# Editing a minibinder against the co-chaperone HscB

The binder covered a largely helical surface of the Fe-S protein assembly co-chaperone HscB from unclassified Alphaproteobacteria. In this region, one target helix presented leucine, valine and methionine beside several glutamates, and a C-terminal helix added tyrosine and glutamine. All structures, and the effect of every edit, were predicted by a model rather than measured.

Target sequence: MFDPFKILNLEKCYALDQQTLEKQYFEEQKKCHPDQFSSATDQEKTDAVKKSTAVNQAYLMLKNPCLRAEYLLKDMGLETLSHEPSFLGTVMEWNERLERGEDLKPELLDQEKILCGELEKSFDAKNYEKVRVALYQLIYVQKLLKQSEGL

Starting binder, 66 residues with two helices: SRPLILLRPNQHLLRPVEIALAEAQANAGTAKGRRDIKTLRPLKARVERAVQRTSIADAIERARNQ

Structure prediction before any mutation:
């Protein structure tokens, strides 16, 4: 079973120091580097590439606050979807304003900041219903932000 | 790079709205379920029109490129 916290030798919790994450990513990638295998077999080289790929995937998952939250909810056996009707209406209004050429980036960045704070607070309080609500909304906001940046 | 609003944002909203409406209909015996239906039915129609508008524009553009 894929466990990004185990792969990076990190405590399984939502609160995560970015410098610690970067350090563990670097340390685990060093263990896979070809310089460690001066006379490695083809199988050992293949295994190293597989581990390096897994380390990179674990890093990307934990670096992203939404993917990290989603993993932790699923690991607890909790549903990650929450379809709040009023928020769905807000998303539609945002889509229509974007379609008209409005620049929503300042508003979306502000919403992202608020929702990241709510996500962290809700995890700290072990209020997983609020985690699900904040996560769902943050996913949509980040999707729109990627679209507004032309990525 | 492509304009952001042309990356099918309304298609990504349709499924969540459909799921939310189905849940509200299953709970139509409650006041919350009935209120959610009143919100979600016109929203679904609004999203569907936006999806259709985008799909027609894409078809016209493809026809011009052939």
């Amino acid at each position: 079973m894929f466990d990004p916290f185990k792969i990076l030798n990190l405590e399984k919790c939502y609160a995560l120091d970015q410098q610690t994450l970067e350090k563990q990513y670097f340390e685990e990638q060093k263990k896979c580097h070809p310089d460690q295998f001066s006379s490695a077999t083809d199988q050992e080289k293949t295994d190293a590439v597989k581990k390096s790929t897994a380390v990179n995937q674990a890093y990307l998952m934990l670096k992203n606050p939404c993917l990290r939250a989603e993993y932790l909810l699923k690991d607890m056996g909790l549903e990650t979807l929450s379809h709040e009707p009023s928020f769905l209406g807000t998303v539609m209004e945002w889509n229509e304003r974007l379609e008209r050429g409005e620049d929503l980036k300042p508003e979306l960045l502000d919403q992202e900041k608020i929702l990241c704070g709510e996500l962290e607070k809700s995890f700290d309080a072990k209020n997983y219903e609020k985690v699900r609500v904040a996560l769902y909304q943050l996913i949509y906001v980040q999707k729109l932000l990627k679209q507004s940046e032309g990525l | 790079s492509r304009p952001l609003i042309l990356l099918r944002p309304n298609q990504h909203l349709l499924r969540p709205v459909e799921i939310a409406l189905a849940e509200a209909q299953a709970n139509a015996g409650t006041a919350k379920g009935r209120r959610d239906i009143k919100t979600l039915r016109p929203l679904k129609a609004r999203v569907e029109r936006a999806v259709q508008r985008t799909s027609i524009a894409d078809a016209i553009e493809r026809a011009r490129n052939q």

Each design was made by editing the parent sequence, meaning the best binder up to that point, and was compared with it.

## 1. Pro16→Ser and Glu18→Lys

In the binder's first helix, Pro16 only grazed target His83, Leu88, Tyr136 and Tyr140, while Glu18 had no consistent contact. With both edits, computed binding went up, and this design became the parent sequence.

Ser16 formed a hydrogen bond to target Tyr136, whereas Lys18 found no lasting partner. Binder Leu4 and Leu6 gained packing along target Asn95, Leu98 and Glu99, while binder Leu7 and Pro9 loosened their contacts. The hydrogen bond and the removal of a proline from a helix may have helped, but neither edit was tested alone.

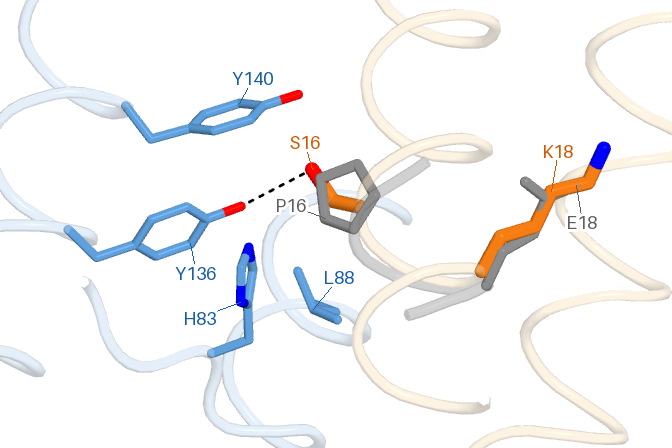
Pro16→Ser and Glu18→Lys are shown with target His83, Leu88, Tyr136 and Tyr140, with old side chains gray, new ones orange and target residues blue. The close-ups each come from a single predicted structure, whose polar contacts are dashed; the text follows the consensus of the predictions, so the two can differ.

## 2. Leu13→Asp

Leu13, in the first helix, rested against target Leu88, Val91 and Met92. Computed binding fell sharply, and the model could not place the binder reliably. Burying a short, charged side chain in this nonpolar patch was probably costly.

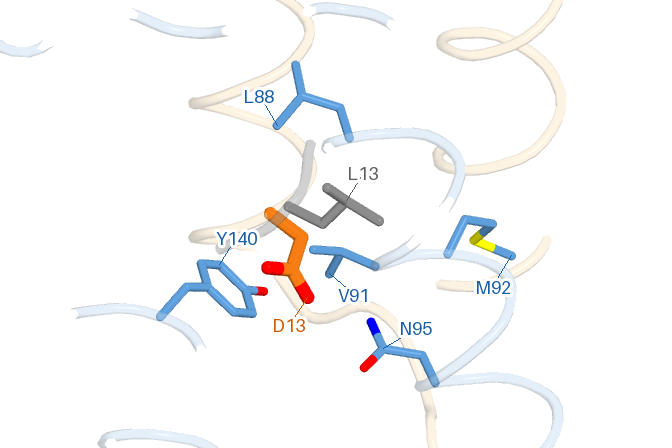
Leu13→Asp is overlaid on the parent pose beside target Leu88, Val91, Met92, Asn95 and Tyr140.

## 3. Leu4→Ile and Val17→Ile

Along the first helix, Leu4 contacted target Leu98 and Leu151, and Val17 met target Leu88. Computed binding was essentially unchanged, so the parent sequence was kept. Ile4 only brushed the target, while Ile17 preserved the Leu88 contact, suggesting that close packing at position 4 was dispensable.

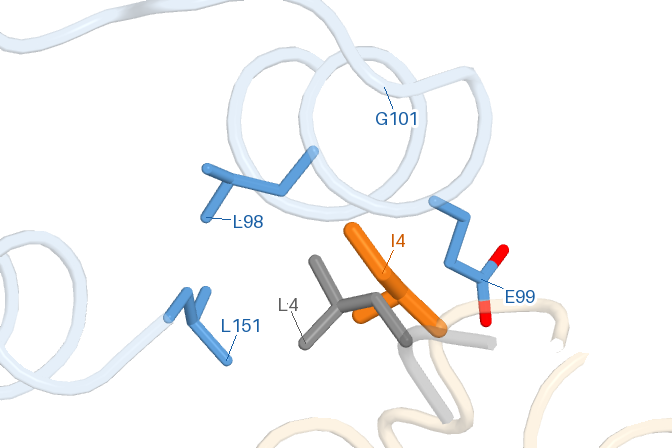
Leu4→Ile is shown with target Leu98, Glu99, Gly101 and Leu151.

## 4. Glu23→Arg and Arg46→Glu

Glu23, in the first helix, lightly touched target His83. Arg46, in the second, lay against target Met92 and formed a salt bridge with target Glu96. By the model, this design was far less likely to bind, and no dependable bound arrangement emerged. Glu46 may have been repelled by target Glu96, although the two charge reversals were not separated.

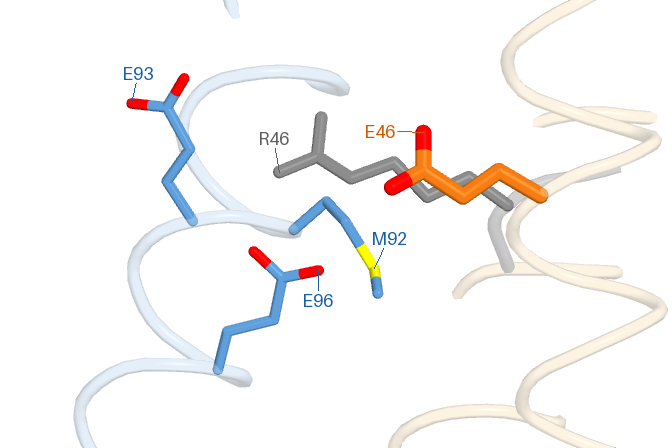
Arg46→Glu is superimposed on the parent pose near target Met92, Glu93 and Glu96.

## 5. Gln52→Ala

Gln52, in the second helix, had no regular partner on the target. Computed binding held level, and the edit was not retained. Ala52 also stayed out of the interface, and binder Thr39 lost its contact with target Pro85 at no evident cost.

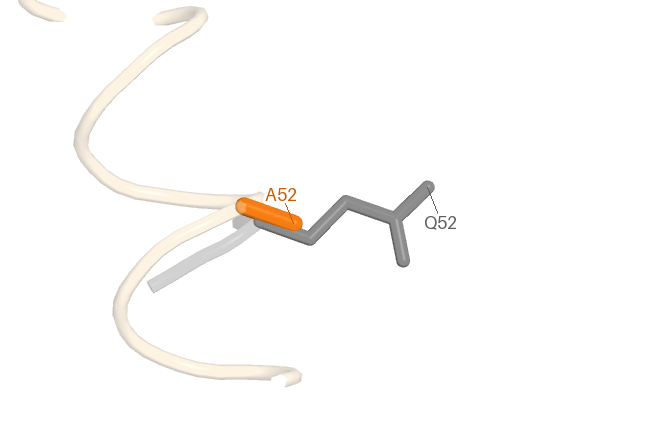
Gln52→Ala is shown with no target residue close enough to draw.

## 6. Ile56→Lys

Farther along that helix, Ile56 made no sustained target contact. The model rated this design about as likely to bind as the parent sequence, which was kept. Binder His12 gained a contact with target Lys143, but Lys56 remained unengaged, which probably explained why its charge mattered little.

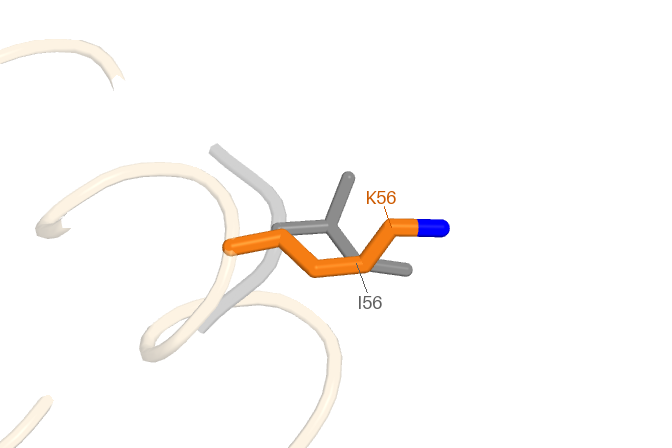
Ile56→Lys is shown without any target residue in range.

## 7. Thr39→Ile

Thr39, in the second helix, sat against target Pro85. The edit left computed binding about the same and was set aside. Ile39 touched the same proline, so a more hydrophobic side chain apparently had little to add there.

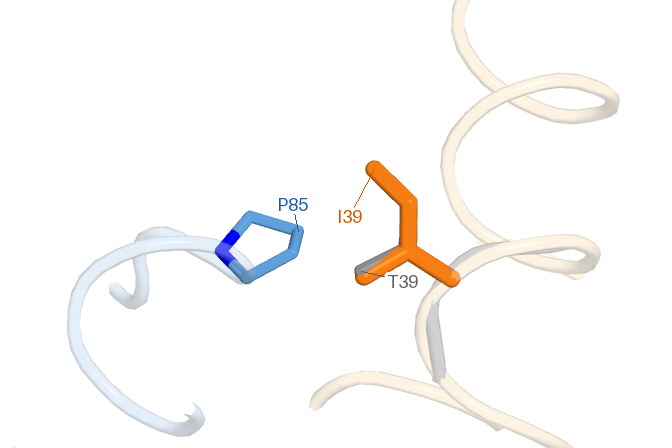
Thr39→Ile is shown beside target Pro85.

## 8. Leu43→Ile

From the second helix, Leu43 covered target Leu88, Gly89 and Met92. Computed binding showed no clear change, and leucine was retained. Ile43 kept only the Gly89 contact, while binder His12 reached target Lys143 and binder Ser16 hydrogen-bonded to target Tyr140. These gains may have offset the reduced packing.

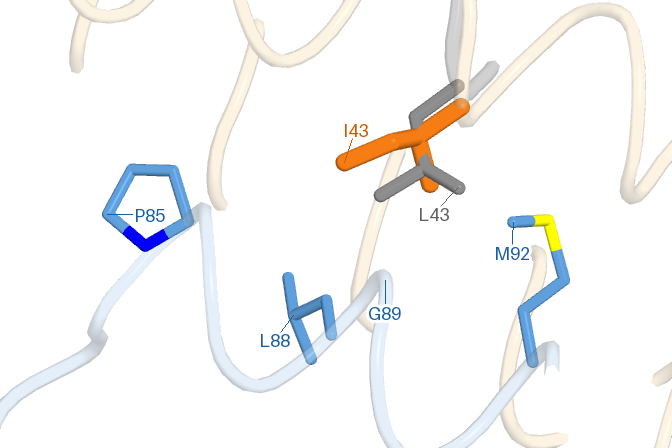
Leu43→Ile is shown with target Pro85, Leu88, Gly89 and Met92.

## 9. Val47→Phe

One turn along, Val47 contacted target Met92. Computed binding went down. Phe47 still met that methionine, but binder Leu13 lost target Leu88 and Met92 and instead touched target Tyr140, which binder His12 no longer reached. The bulky ring probably disturbed the fit of the neighboring helix.

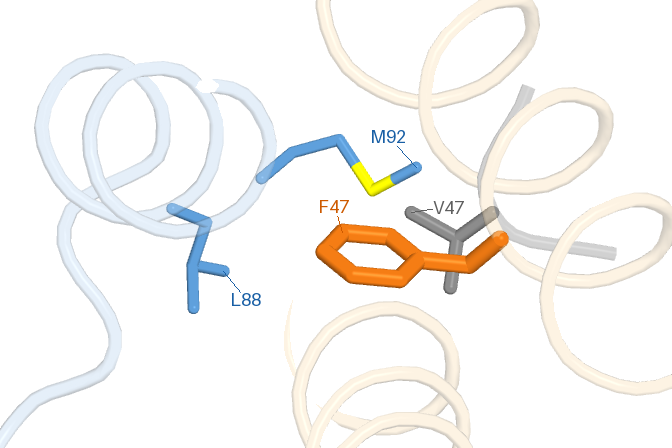
Val47→Phe is shown with target Leu88 and Met92.

## 10. Leu13→Asn and Leu43→Arg

These two binder leucines shared target Leu88 and Met92, with Leu13 also touching Val91 and Leu43 touching Gly89. Binding became much less likely by the model, which gave no trustworthy placement. Polar side chains presumably suited this nonpolar surface poorly, though each edit's share of the loss was unknown.

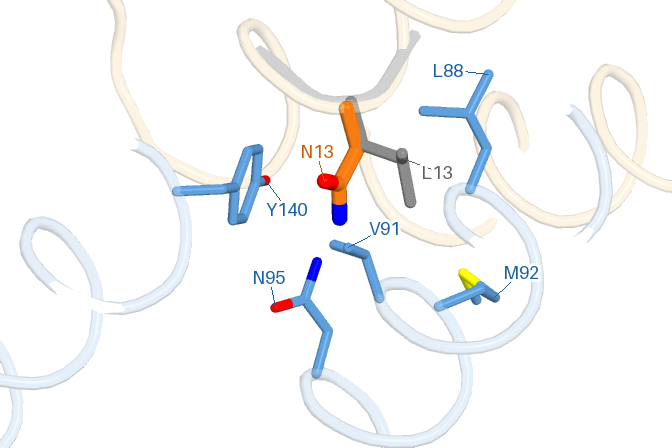
Leu13→Asn is overlaid on the parent pose with target Leu88, Val91, Met92, Asn95 and Tyr140.

## 11. Leu13→Asn and Asp36→Tyr

Leu13 occupied the target's Leu88, Val91 and Met92 patch, and Asp36, in the second helix, lay against target Pro85. Computed binding dropped steeply. Tyr36 kept the proline contact, whereas Asn13 exchanged its nonpolar packing for a hydrogen bond to target Tyr140. That exchange was the likelier cause, consistent with Leu13→Asp, but an effect of Tyr36 could not be excluded.

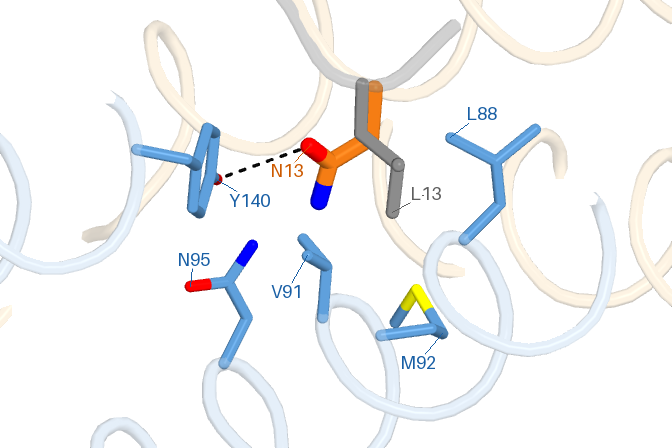
Leu13→Asn is shown among target Leu88, Val91, Met92, Asn95 and Tyr140.

## 12. Glu61→Asp

Glu61, near the binder's C-terminus, had no persistent target contact. Computed binding stayed about where it was, and design 1 remained the parent sequence. Asp61 kept the charge and likewise lay outside the interface, probably leaving little to change.

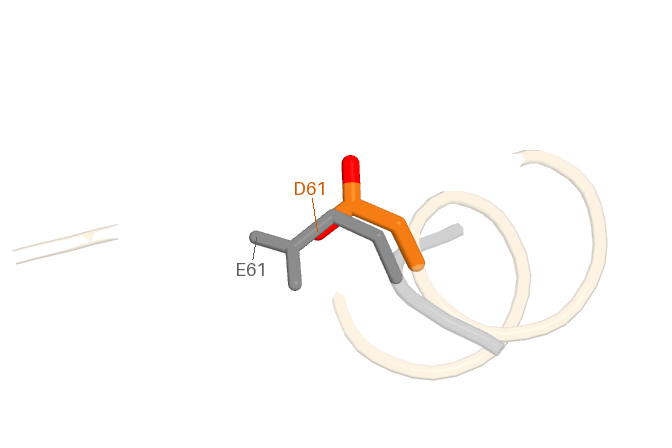
Glu61→Asp is shown with no target residue nearby.

## 13. Pro9→Ile

In the first helix, Pro9 made only glancing contact with target Asn95, Tyr140 and Gln147. Computed binding went up by a large margin, and this design became the parent sequence.

Ile9 packed against target Asn95, Leu144, Gln147 and Ser148, bridging two target helices. Binder Arg2 gained hydrogen bonds to the backbone of target Leu98 and Glu99 and a contact with target Leu151. Meanwhile, binder Leu4 lost target Leu98, and binder Leu6 lost target Asn95. Isoleucine probably filled space that proline had left open, and restoring a backbone NH may also have steadied the helix.

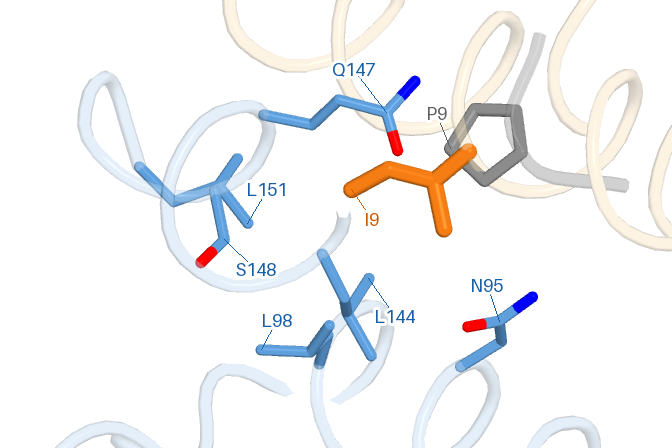
Pro9→Ile is shown with target Asn95, Leu98, Leu144, Gln147, Ser148 and Leu151.

## 14. Leu13→Lys

Leu13 still rested on target Leu88, Val91 and Met92, and its backbone now hydrogen-bonded to target Tyr140. The model judged the edited binder far less likely to bind. Lys13 touched the same three residues and hydrogen-bonded to the backbone of target Leu88, while target Glu99 gained a hydrogen bond from binder Asn10 and lost packing with binder Arg53. The contacts alone did not explain the loss, which may have reflected the cost of burying a charge.

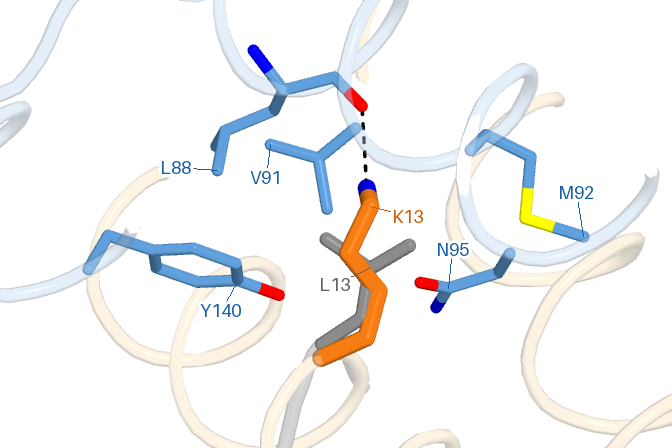
Lysine replaces Leu13 beside target Leu88, Val91, Met92, Asn95 and Tyr140.

## 15. Ser16→Gln and Asp36→Gln

In this parent sequence, Ser16 only skimmed target His83, Leu88, Tyr136 and Tyr140, and Asp36 contacted target Pro85. Computed binding was comparable, and neither edit was carried forward.

Gln16 hydrogen-bonded to target Tyr136 and lay against target Tyr140, while Gln36 kept the proline contact. Binder Leu13 lost its backbone hydrogen bond, and binder Arg15 no longer sat near the like charge of target Lys143. Gains and losses may have cancelled.

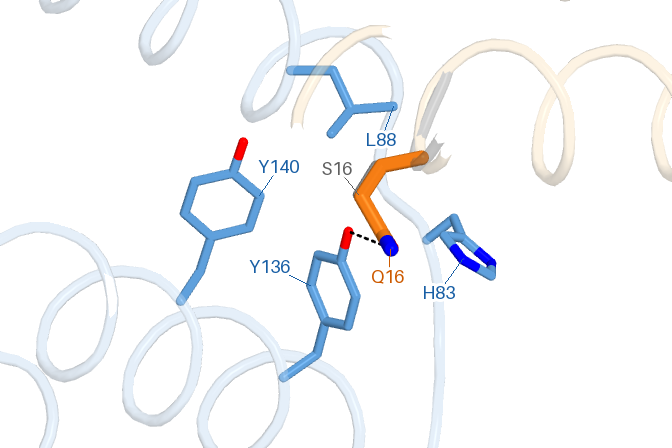
Ser16→Gln is shown with target His83, Leu88, Tyr136 and Tyr140.

## 16. Asn10→Phe and Leu43→Trp

Asn10, in the first helix, hydrogen-bonded to target Asn95, and Leu43 covered target Leu88, Gly89 and Met92. By the model, binding was about equally likely, so the parent sequence stood. Phe10 spread over target Asn95, Glu96 and Glu99, and Trp43 met target Pro85 and Gly89. Packing by the rings possibly compensated for the lost contacts.

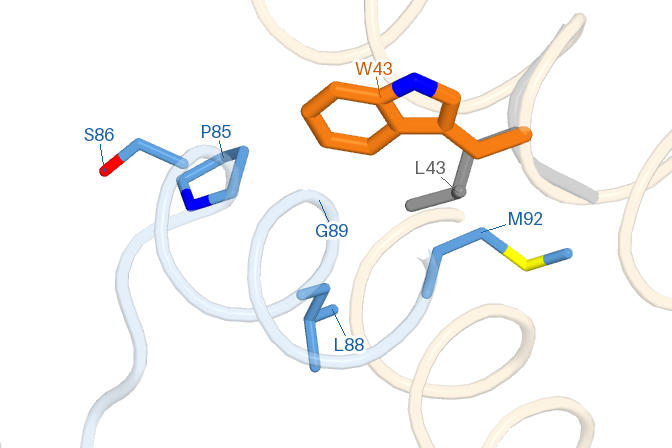
Leu43→Trp is shown with target Pro85, Ser86, Leu88, Gly89 and Met92.

## 17. Asp36→Glu and Arg46→Thr

Asp36 touched target Pro85, while Arg46 contacted target Met92 and paired with target Glu96. No appreciable change in computed binding followed, and the edits were not adopted. Glu36 and Thr46 preserved the packing, but the salt bridge disappeared, as did packing between binder Arg53 and target Glu99. The bridge therefore seemed dispensable, pointing to repulsion or Glu23→Arg as the cause of the drop in design 4.

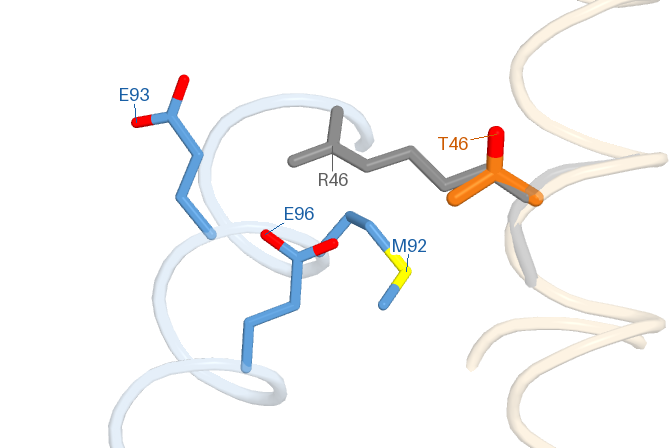
Arg46→Thr is shown with target Met92, Glu93 and Glu96.

## What the predictions favored

Design 13 was the best overall, carrying Pro9→Ile, Pro16→Ser and Glu18→Lys. Its interface was predicted with confidence, and its computed binding was far above that of the starting binder.

Final sequence: SRPLILLRINQHLLRSVKIALAEAQANAGTAKGRRDIKTLRPLKARVERAVQRTSIADAIERARNQ

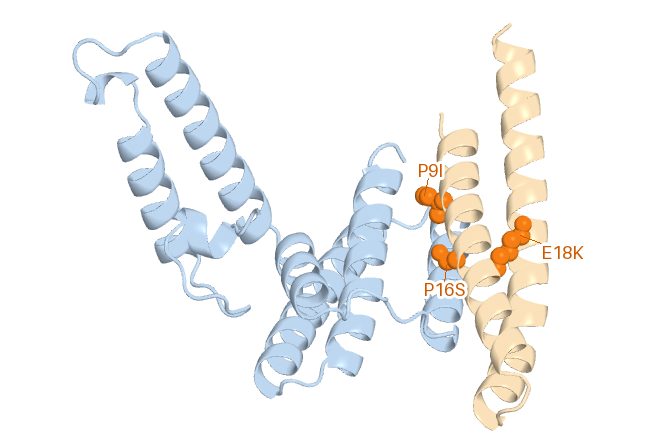
The final complex is shown with the target pale blue, the binder pale orange and side chains that differ from the start as orange spheres.

The predictions favored aliphatic side chains at two positions in the binder's first helix: Leu13 on target Leu88, Val91 and Met92, and Ile9 between target Asn95 and the C-terminal helix. Serine at position 16 arrived in a favorable pair of edits, and glutamine served comparably.

In the second helix, valine was preferred to phenylalanine at position 47, beside target Met92. Position 43 accepted several hydrophobic shapes, positions 36 and 39 tolerated changes near target Pro85, and edits outside the interface at 52, 56 and 61 offered no gain. The predictions argued against charged or polar residues at position 13, a bulky ring at 47, proline at 9 and, less certainly, an acidic residue at 46 facing target Glu96.